# Design review: a minibinder against a DinB family protein

The target is a DinB family protein from Bacteroidota.

Target sequence: MLSDACSQQLEELAELLLQLSPEDYSGISPVFKSSSIGQHVRHILEFFECLISQYDQGEINYDLRRRDLRLEADPYFALEKIRELQTINHIPDKELKILQDHFPNSQPVKTSFYRELLYNLEHCVHHQALIRLACLSIPHVRISENFGVARSTLTFISKKAEN

Starting binder sequence: SEKARLEAKLKILQEESDRLKNAKWDIIFDAYIYVQLYMKDGKEGHKKEEKKLKKEAKELKAKRDAVNAKINATEEQIRELEAQ

The two are predicted to dock like this:
């Protein structure tokens, strides 16, 4: 199920967070030069939170997502948010609309909860791929082969290895 | 009815999945505490406890994955009945 895939990606993120000091997490990364691992993690978590918190009203606007800077400051708060997000599994699909504030006069875009879950999964995988690169400069951090790798790529690699 | 039986089974499985999730996360937060203590003082007892807790969390995740597989199968059976 798509919600299980989202939960698994967030759990892999939690496994990485257990290896990071607050300094490694919140410090400006030499790889990114202008951002930290924590800023990428906060972005992942706030997008998921936005979808879940705006689900009942049926109109999702990621530009209006709640920002919590503690999520980028210390892995503890990110782990706490990941735990909270693990409630996603029992939310049914329904029609939603996407709104945005960065282009004036745009019309709402039709979508669904499952379509937005898929967007959030791909968004999560994208940021995890960037985080993997940043972690190459941190000694003793071990990252799973699946971290930041698209599910279709993992399926292809798995079938190739079986041959 | 067969659908009602499957829905009752699904509810029980979902409650068990939630229980295993919560138990695993309690352990993960305990492990985080020991990771931070080891980073501060280097005492190997903290690292040993962290490894033990991570192993327990992995075992709970495996149990939950098995329960979630049963949930998925039960949901498929319900969808098949609804398609008749």
């Amino acid at each position: 199920m798509l919600s299980d895939a989202c939960s698994q990606q967030l759990e892999e993120l939690a496994e990485l967070l257990l290896q990071l000091s607050p300094e490694d997490y919140s410090g400006i990364s030499p790889v990114f030069k202008s951002s930290s691992i924590g800023q990428h993690v906060r972005h992942i978590l706030e997008f998921f939170e936005c979808l879940i918190s705006q689900y009942d009203q049926g109109e999702i606007n990621y530009d209006l997502r709640r920002r919590d800077l503690r999520l980028e400051a210390d892995p503890y708060f990110a782990l706490e948010k990941i735990r909270e997000l693990q409630t996603i599994n029992h939310i049914p699909d329904k029609e939603l609309k996407i709104l945005q504030d960065h282009f004036p006069n745009s019309q709402p875009v039709k979508t669904s909860f499952y379509r937005e879950l898929l967007y959030n999964l791909e968004h999560c995988v994208h940021h995890q791929a960037l985080i993997r690169l940043a972690c190459l400069s941190i000694p003793h951090v071990r990252i799973s082969e699946n971290f930041g790798v698209a599910r279709s790529t993992l399926t292809f690699i798995s079938k190739k290895a079986e041959n | 009815s067969e659908k009602a039986r499957l829905e009752a089974k699904l509810k029980i499985l979902q409650e068990e999945s939630d229980r295993l999730k919560n138990a695993k996360w309690d352990i993960i937060f305990d492990a985080y505490i020991y990771v931070q203590l080891y980073m501060k003082d280097g005492k190997e007892g903290h690292k040993k406890e962290e490894k033990k807790l991570k192993k327990e969390a992995k075992e709970l995740k495996a149990k939950r994955d098995a329960v979630n597989a049963k949930i998925n199968a039960t949901e498929e059976q319900i969808r098949e009945l609804e398609a008749q």

All structures and binding outcomes here are computational predictions, not laboratory measurements.

## The middle of binder helix 1

In the F29->R variant, predicted recognition of the target is poorer than in the starting design, which remains the running best. Binder F29 lies against target Y76, L79, E80 and R83. With arginine there, the binder cannot be placed reliably, so there are no new contacts to interpret. The likely cause is that a flexible, charged chain poorly replaces a ring against Y76 and L79, and it may also be repelled by R83.

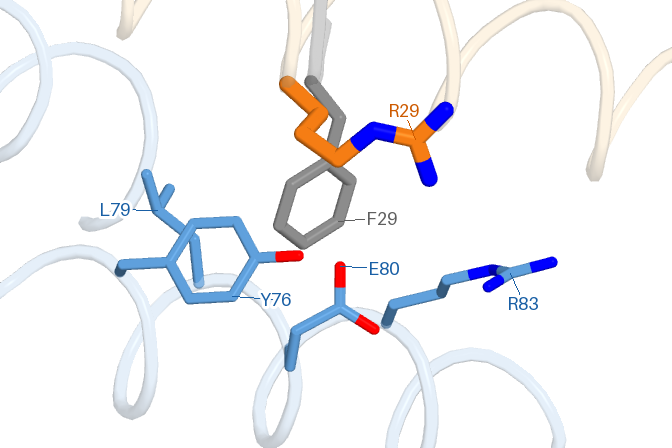
Binder F29->R, with the old side chain in gray, the new one in orange, and target Y76, L79, E80 and R83 in blue. Only one of the repeated predictions is pictured each time, with dashes for its possible hydrogen bonds; some don't hold up in repeat predictions, and the text doesn't count them.

## The edges near target H90 and Q8

No effect on affinity is expected from D18->A, and it is not kept. Binder D18, on helix 1, only grazes H90 in a target loop, and alanine makes no lasting contact. The carboxylate appears to contribute little.

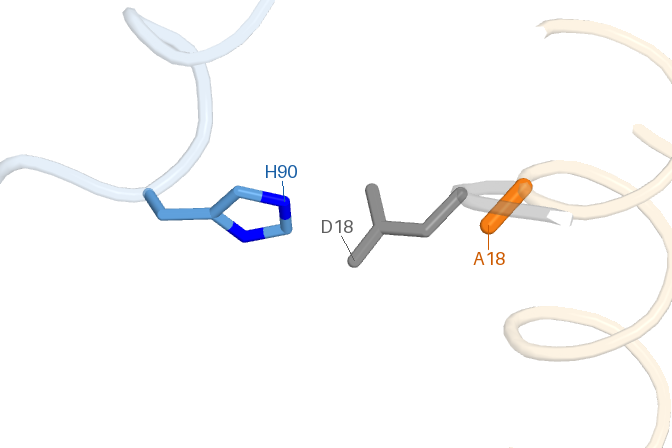
Binder D18->A, shown with target H90.

When Q14->E is introduced into the running best, modelled binding holds steady, so Q14 stays. This helix 1 glutamine brushes target H90, whereas glutamate has no consistent partner. Histidine is mostly uncharged near neutral pH, so a nearby acid need not form a salt bridge.

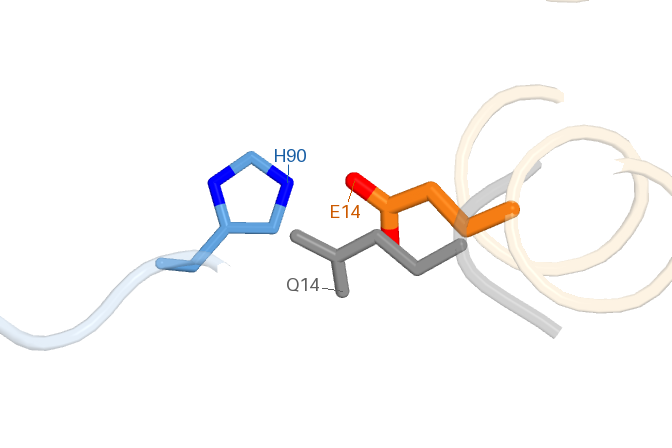
Binder Q14->E, shown with target H90.

According to the structural model, Q14->R leaves binding essentially unaffected, and the running best is unchanged. Arginine also gives up the faint contact with target H90. Since opposite charges fare alike, charge at binder position 14 seems to matter little.

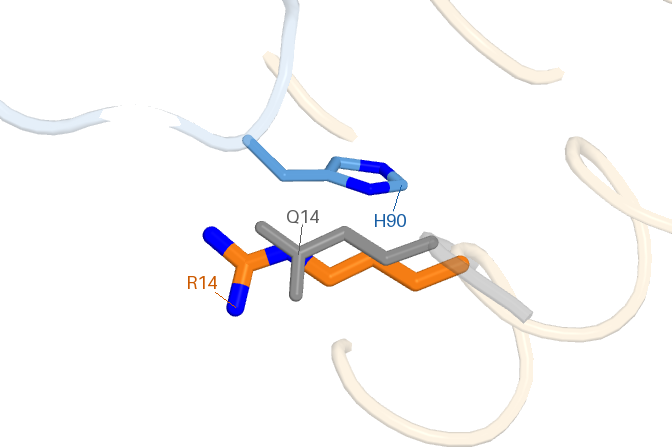
Binder Q14->R, shown with target H90.

Should the binder carry D65->V, its affinity is predicted to hold steady. Neither aspartate nor valine at this helix 2 position engages the target consistently. A hydrophobic group generally helps only when it has a surface to bury itself against, and valine apparently finds none. D65 is retained.

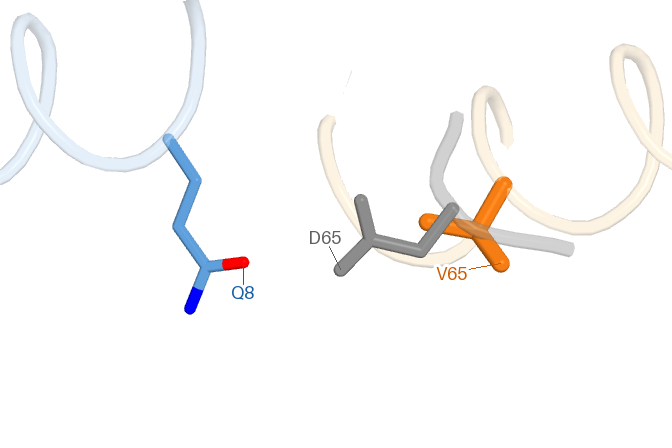
Binder D65->V, shown with target Q8.

In the D18->E variant, computed recognition of the target is about equal to that of the running best. Glutamate carries the same charge one carbon farther out, yet the marginal contact with target H90 gives way to no stable contact at all. Taken with the alanine variant, this suggests a tolerant position. The starting design still stands.

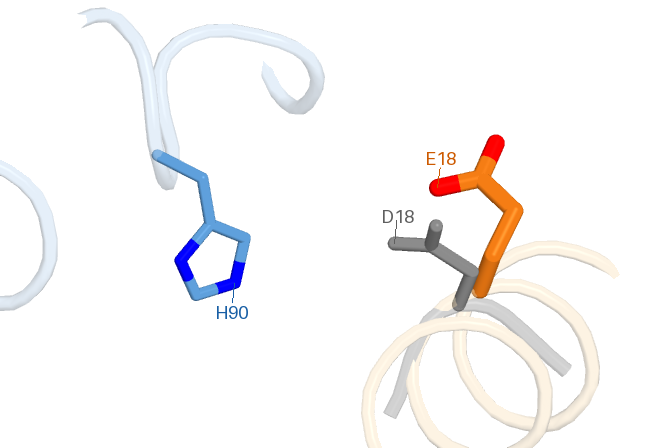
Binder D18->E, shown with target H90.

## Around target L18 and E11

The predicted effect of K54->E on affinity is detrimental, and K54 is kept. This helix 2 lysine has no persistent target contact in the starting design, and the glutamate variant yields no trustworthy bound structure, so the contacts do not explain the result. One possibility is that the charge reversal is unfavorable near a target helix bearing the acidic E11 and E15.

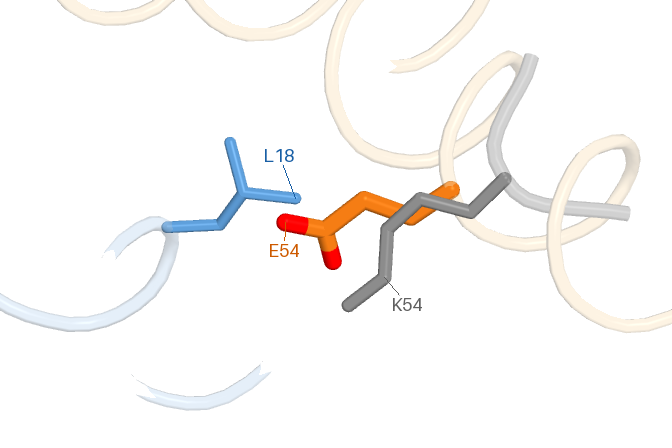
Binder K54->E, shown with target L18.

When Y32->L is introduced into the running best, predicted binding declines. Binder Y32, on helix 1, rests against target L18, P75, Y76 and L79, and hydrogen bonds to D74 and the backbone of Y76. The leucine variant's placement on the target is too uncertain to read. Leucine is hydrophobic but lacks tyrosine's reach, flat ring and hydroxyl, any of which could account for the loss. Y32 stays.

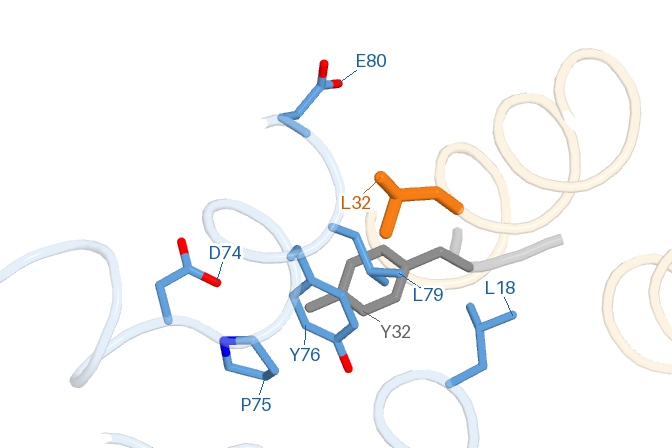
Binder Y32->L, shown with target L18, D74, P75, Y76, L79 and E80.

According to the structural model, K61->R leaves binding about where it was. Binder K61, on helix 2, just reaches target E11, and arginine makes glancing contact with both Q8 and E11. The positive charge is preserved and neither contact is firm, which plausibly explains the tie. The substitution is not carried forward.

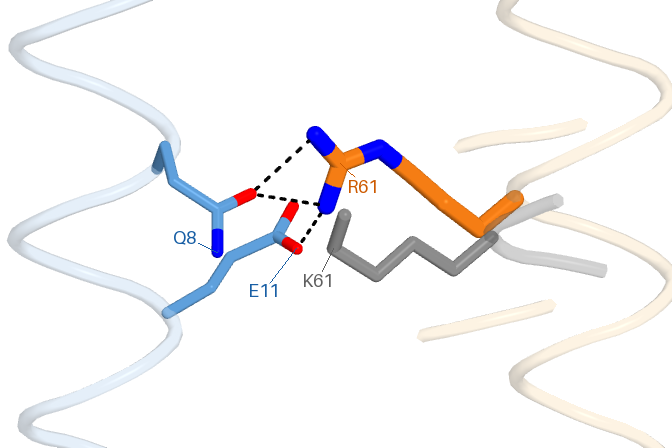
Binder K61->R, shown with target Q8 and E11.

## The target loop at L20 and S21

Should the binder carry M39->F, its affinity is predicted to rise sharply. Binder M39, on helix 1, leans on target S21, while phenylalanine covers L20 as well. A broad, rigid ring probably buries more of this loop than a flexible methionine does, and gives up less freedom of motion in doing so. This variant becomes the running best.

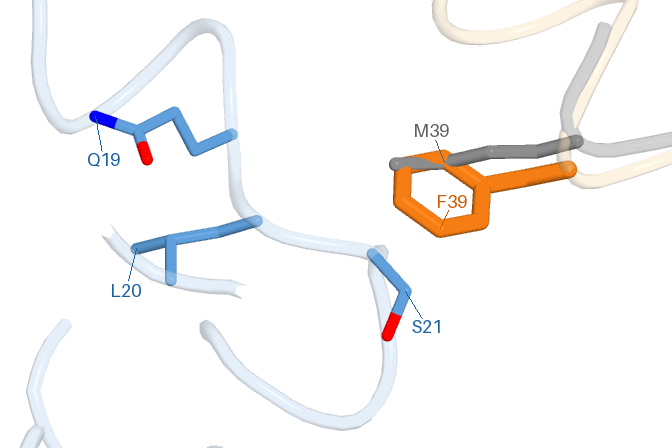
Binder M39->F, shown with target Q19, L20 and S21.

In the F39->L variant, modelled recognition of the target is poorer than in the new running best. Leucine keeps target S21 but loses L20. The change also spreads along the helix: binder F29 parts from target R83, and binder Y32 loses both its contact with target P75 and its hydrogen bond to the Y76 backbone. Hydrophobicity alone seems insufficient here, and the ring may help seat the rest of helix 1. F39 is retained.

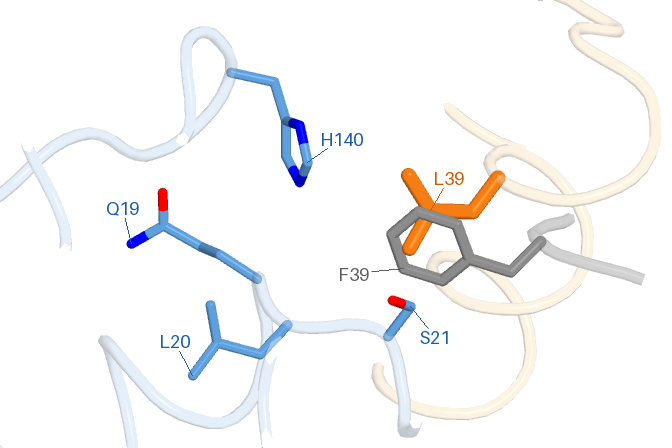
Binder F39->L, shown with target Q19, L20, S21 and H140.

## Along helix 1, facing target E11, S21 and Q86

The expected effect of K24->M on affinity is beneficial. Binder K24 forms a salt bridge with target E11, which methionine only skims. Elsewhere, binder K61 now forms a salt bridge with E11, and the hydrogen bond from binder N72 to target D4, seen in the starting design, reappears. The two lysines may have been competing for one carboxylate, so that removing one lets helix 2 engage more closely. The running best now carries M39->F + K24->M.

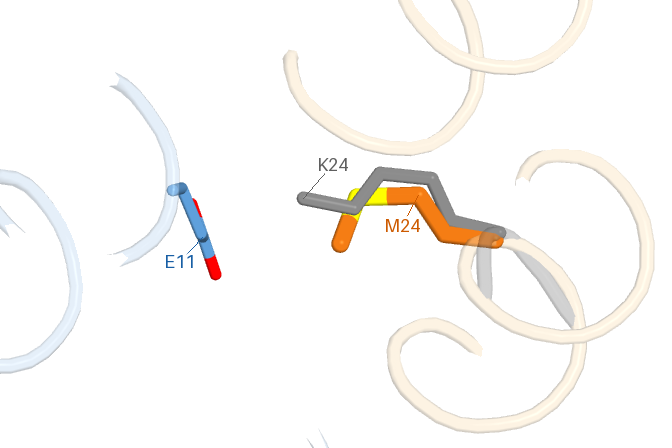
Binder K24->M, shown with target E11.

When W25->F is introduced into the running best, computed binding declines steeply. Binder W25 spans two target helices, touching A14 on one and I82, R83 and Q86 on the other. Phenylalanine retains only I82 and R83, and the bond from binder N72 to target D4 also disappears. The smaller ring is apparently too short to bridge the site, so W25 stays.

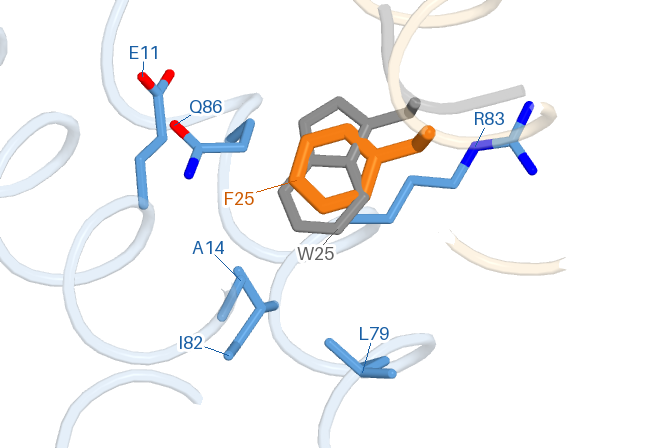
Binder W25->F, shown with target residues including A14, I82, R83 and Q86.

According to the structural model, F39->R greatly decreases binding. In the current running best, binder F39 lies across target Q19, L20 and S21. Arginine stays against S21 and hydrogen bonds to the L20 backbone, but gives up the wider packing. Binder Y32 and V35 also lose touch with target P75 and L18, respectively, and the salt bridge from binder K61 to target E11 breaks. The new hydrogen bond seems a poor exchange for the ring, whose removal again disturbs distant contacts. F39 is kept.

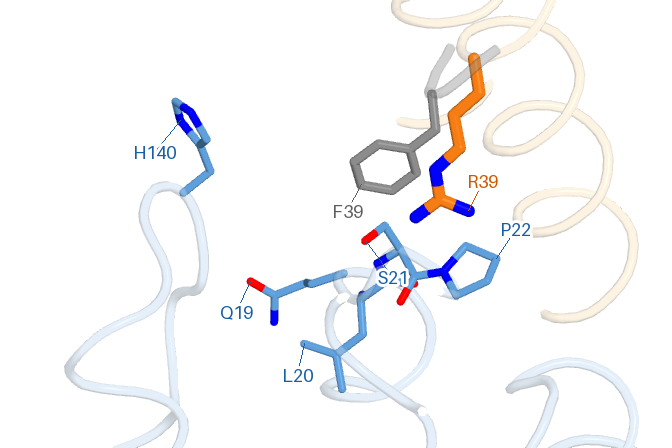
Binder F39->R, shown with target Q19, L20, S21, P22 and H140.

Should the binder carry K21->T, its affinity is expected to rise. Binder K21 lies against target Q86, whereas threonine has no regular contact with the target. The neighboring binder N22 gains a hydrogen bond to target R83, while those from binder Y32 to target D74 and from binder N72 to target D4 are lost. These mixed changes do not clearly explain the gain, though removing a long, positive side chain may let R83 settle against the binder. The substitution joins the running best.

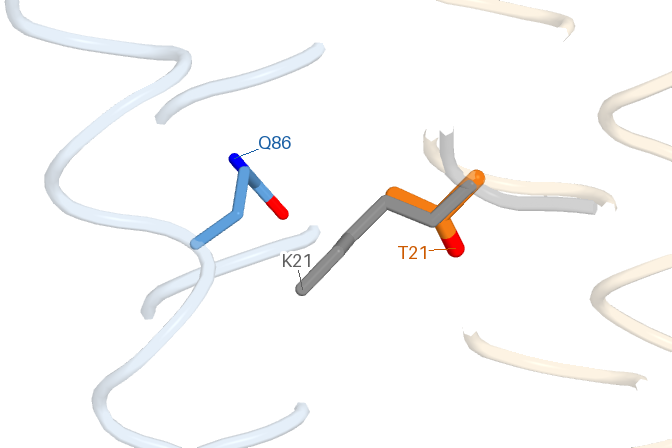
Binder K21->T, shown with target Q86.

## The interface as a whole

The best design overall carries K21->T + K24->M + M39->F. It is predicted to bind far better than the starting design, and its interface is modelled with confidence.

Final binder sequence: SEKARLEAKLKILQEESDRLTNAMWDIIFDAYIYVQLYFKDGKEGHKKEEKKLKKEAKELKAKRDAVNAKINATEEQIRELEAQ

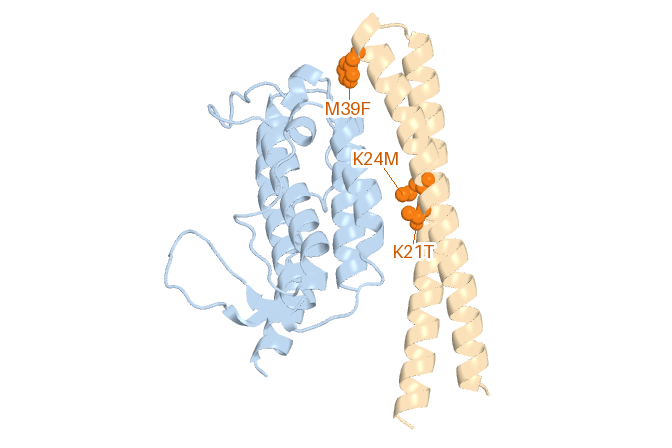
The whole final complex, with the target in pale blue, the binder in pale orange, and side chains that differ from the start as orange spheres.

The predictions favor a stripe of large aromatic residues along binder helix 1. Position 25 calls for tryptophan, which reaches from target A14 to Q86. Position 29 suits phenylalanine against target Y76 and L79, and position 32 suits tyrosine against target L18, P75, Y76 and L79. At position 39, phenylalanine covers target Q19 through P22 in the final model and is preferred to methionine, leucine and arginine. Binder I28 and V35 add aliphatic packing against target L18, though neither is varied here.

Polar contacts flank this stripe. In the final model, binder N22 and D26 hold target R83, while binder K61 and R64 form salt bridges with target E11. Binder K54 lies against target L18 and hydrogen bonds to its backbone, which may be another reason glutamate is disfavored there. Binder Q14 and D65 hydrogen bond to target H90 and Q8, respectively, so their tolerance of substitution in the starting design may not carry over.

The predictions argue against shrinking the aromatic residues, replacing F29 or F39 with arginine, or reversing the charge at position 54, and they show no gain from the substitutions tried at 14, 18, 61 and 65. They favor an intact aromatic stripe, uncharged threonine and methionine in place of lysine at 21 and 24, and positive side chains that reach target E11 from helix 2.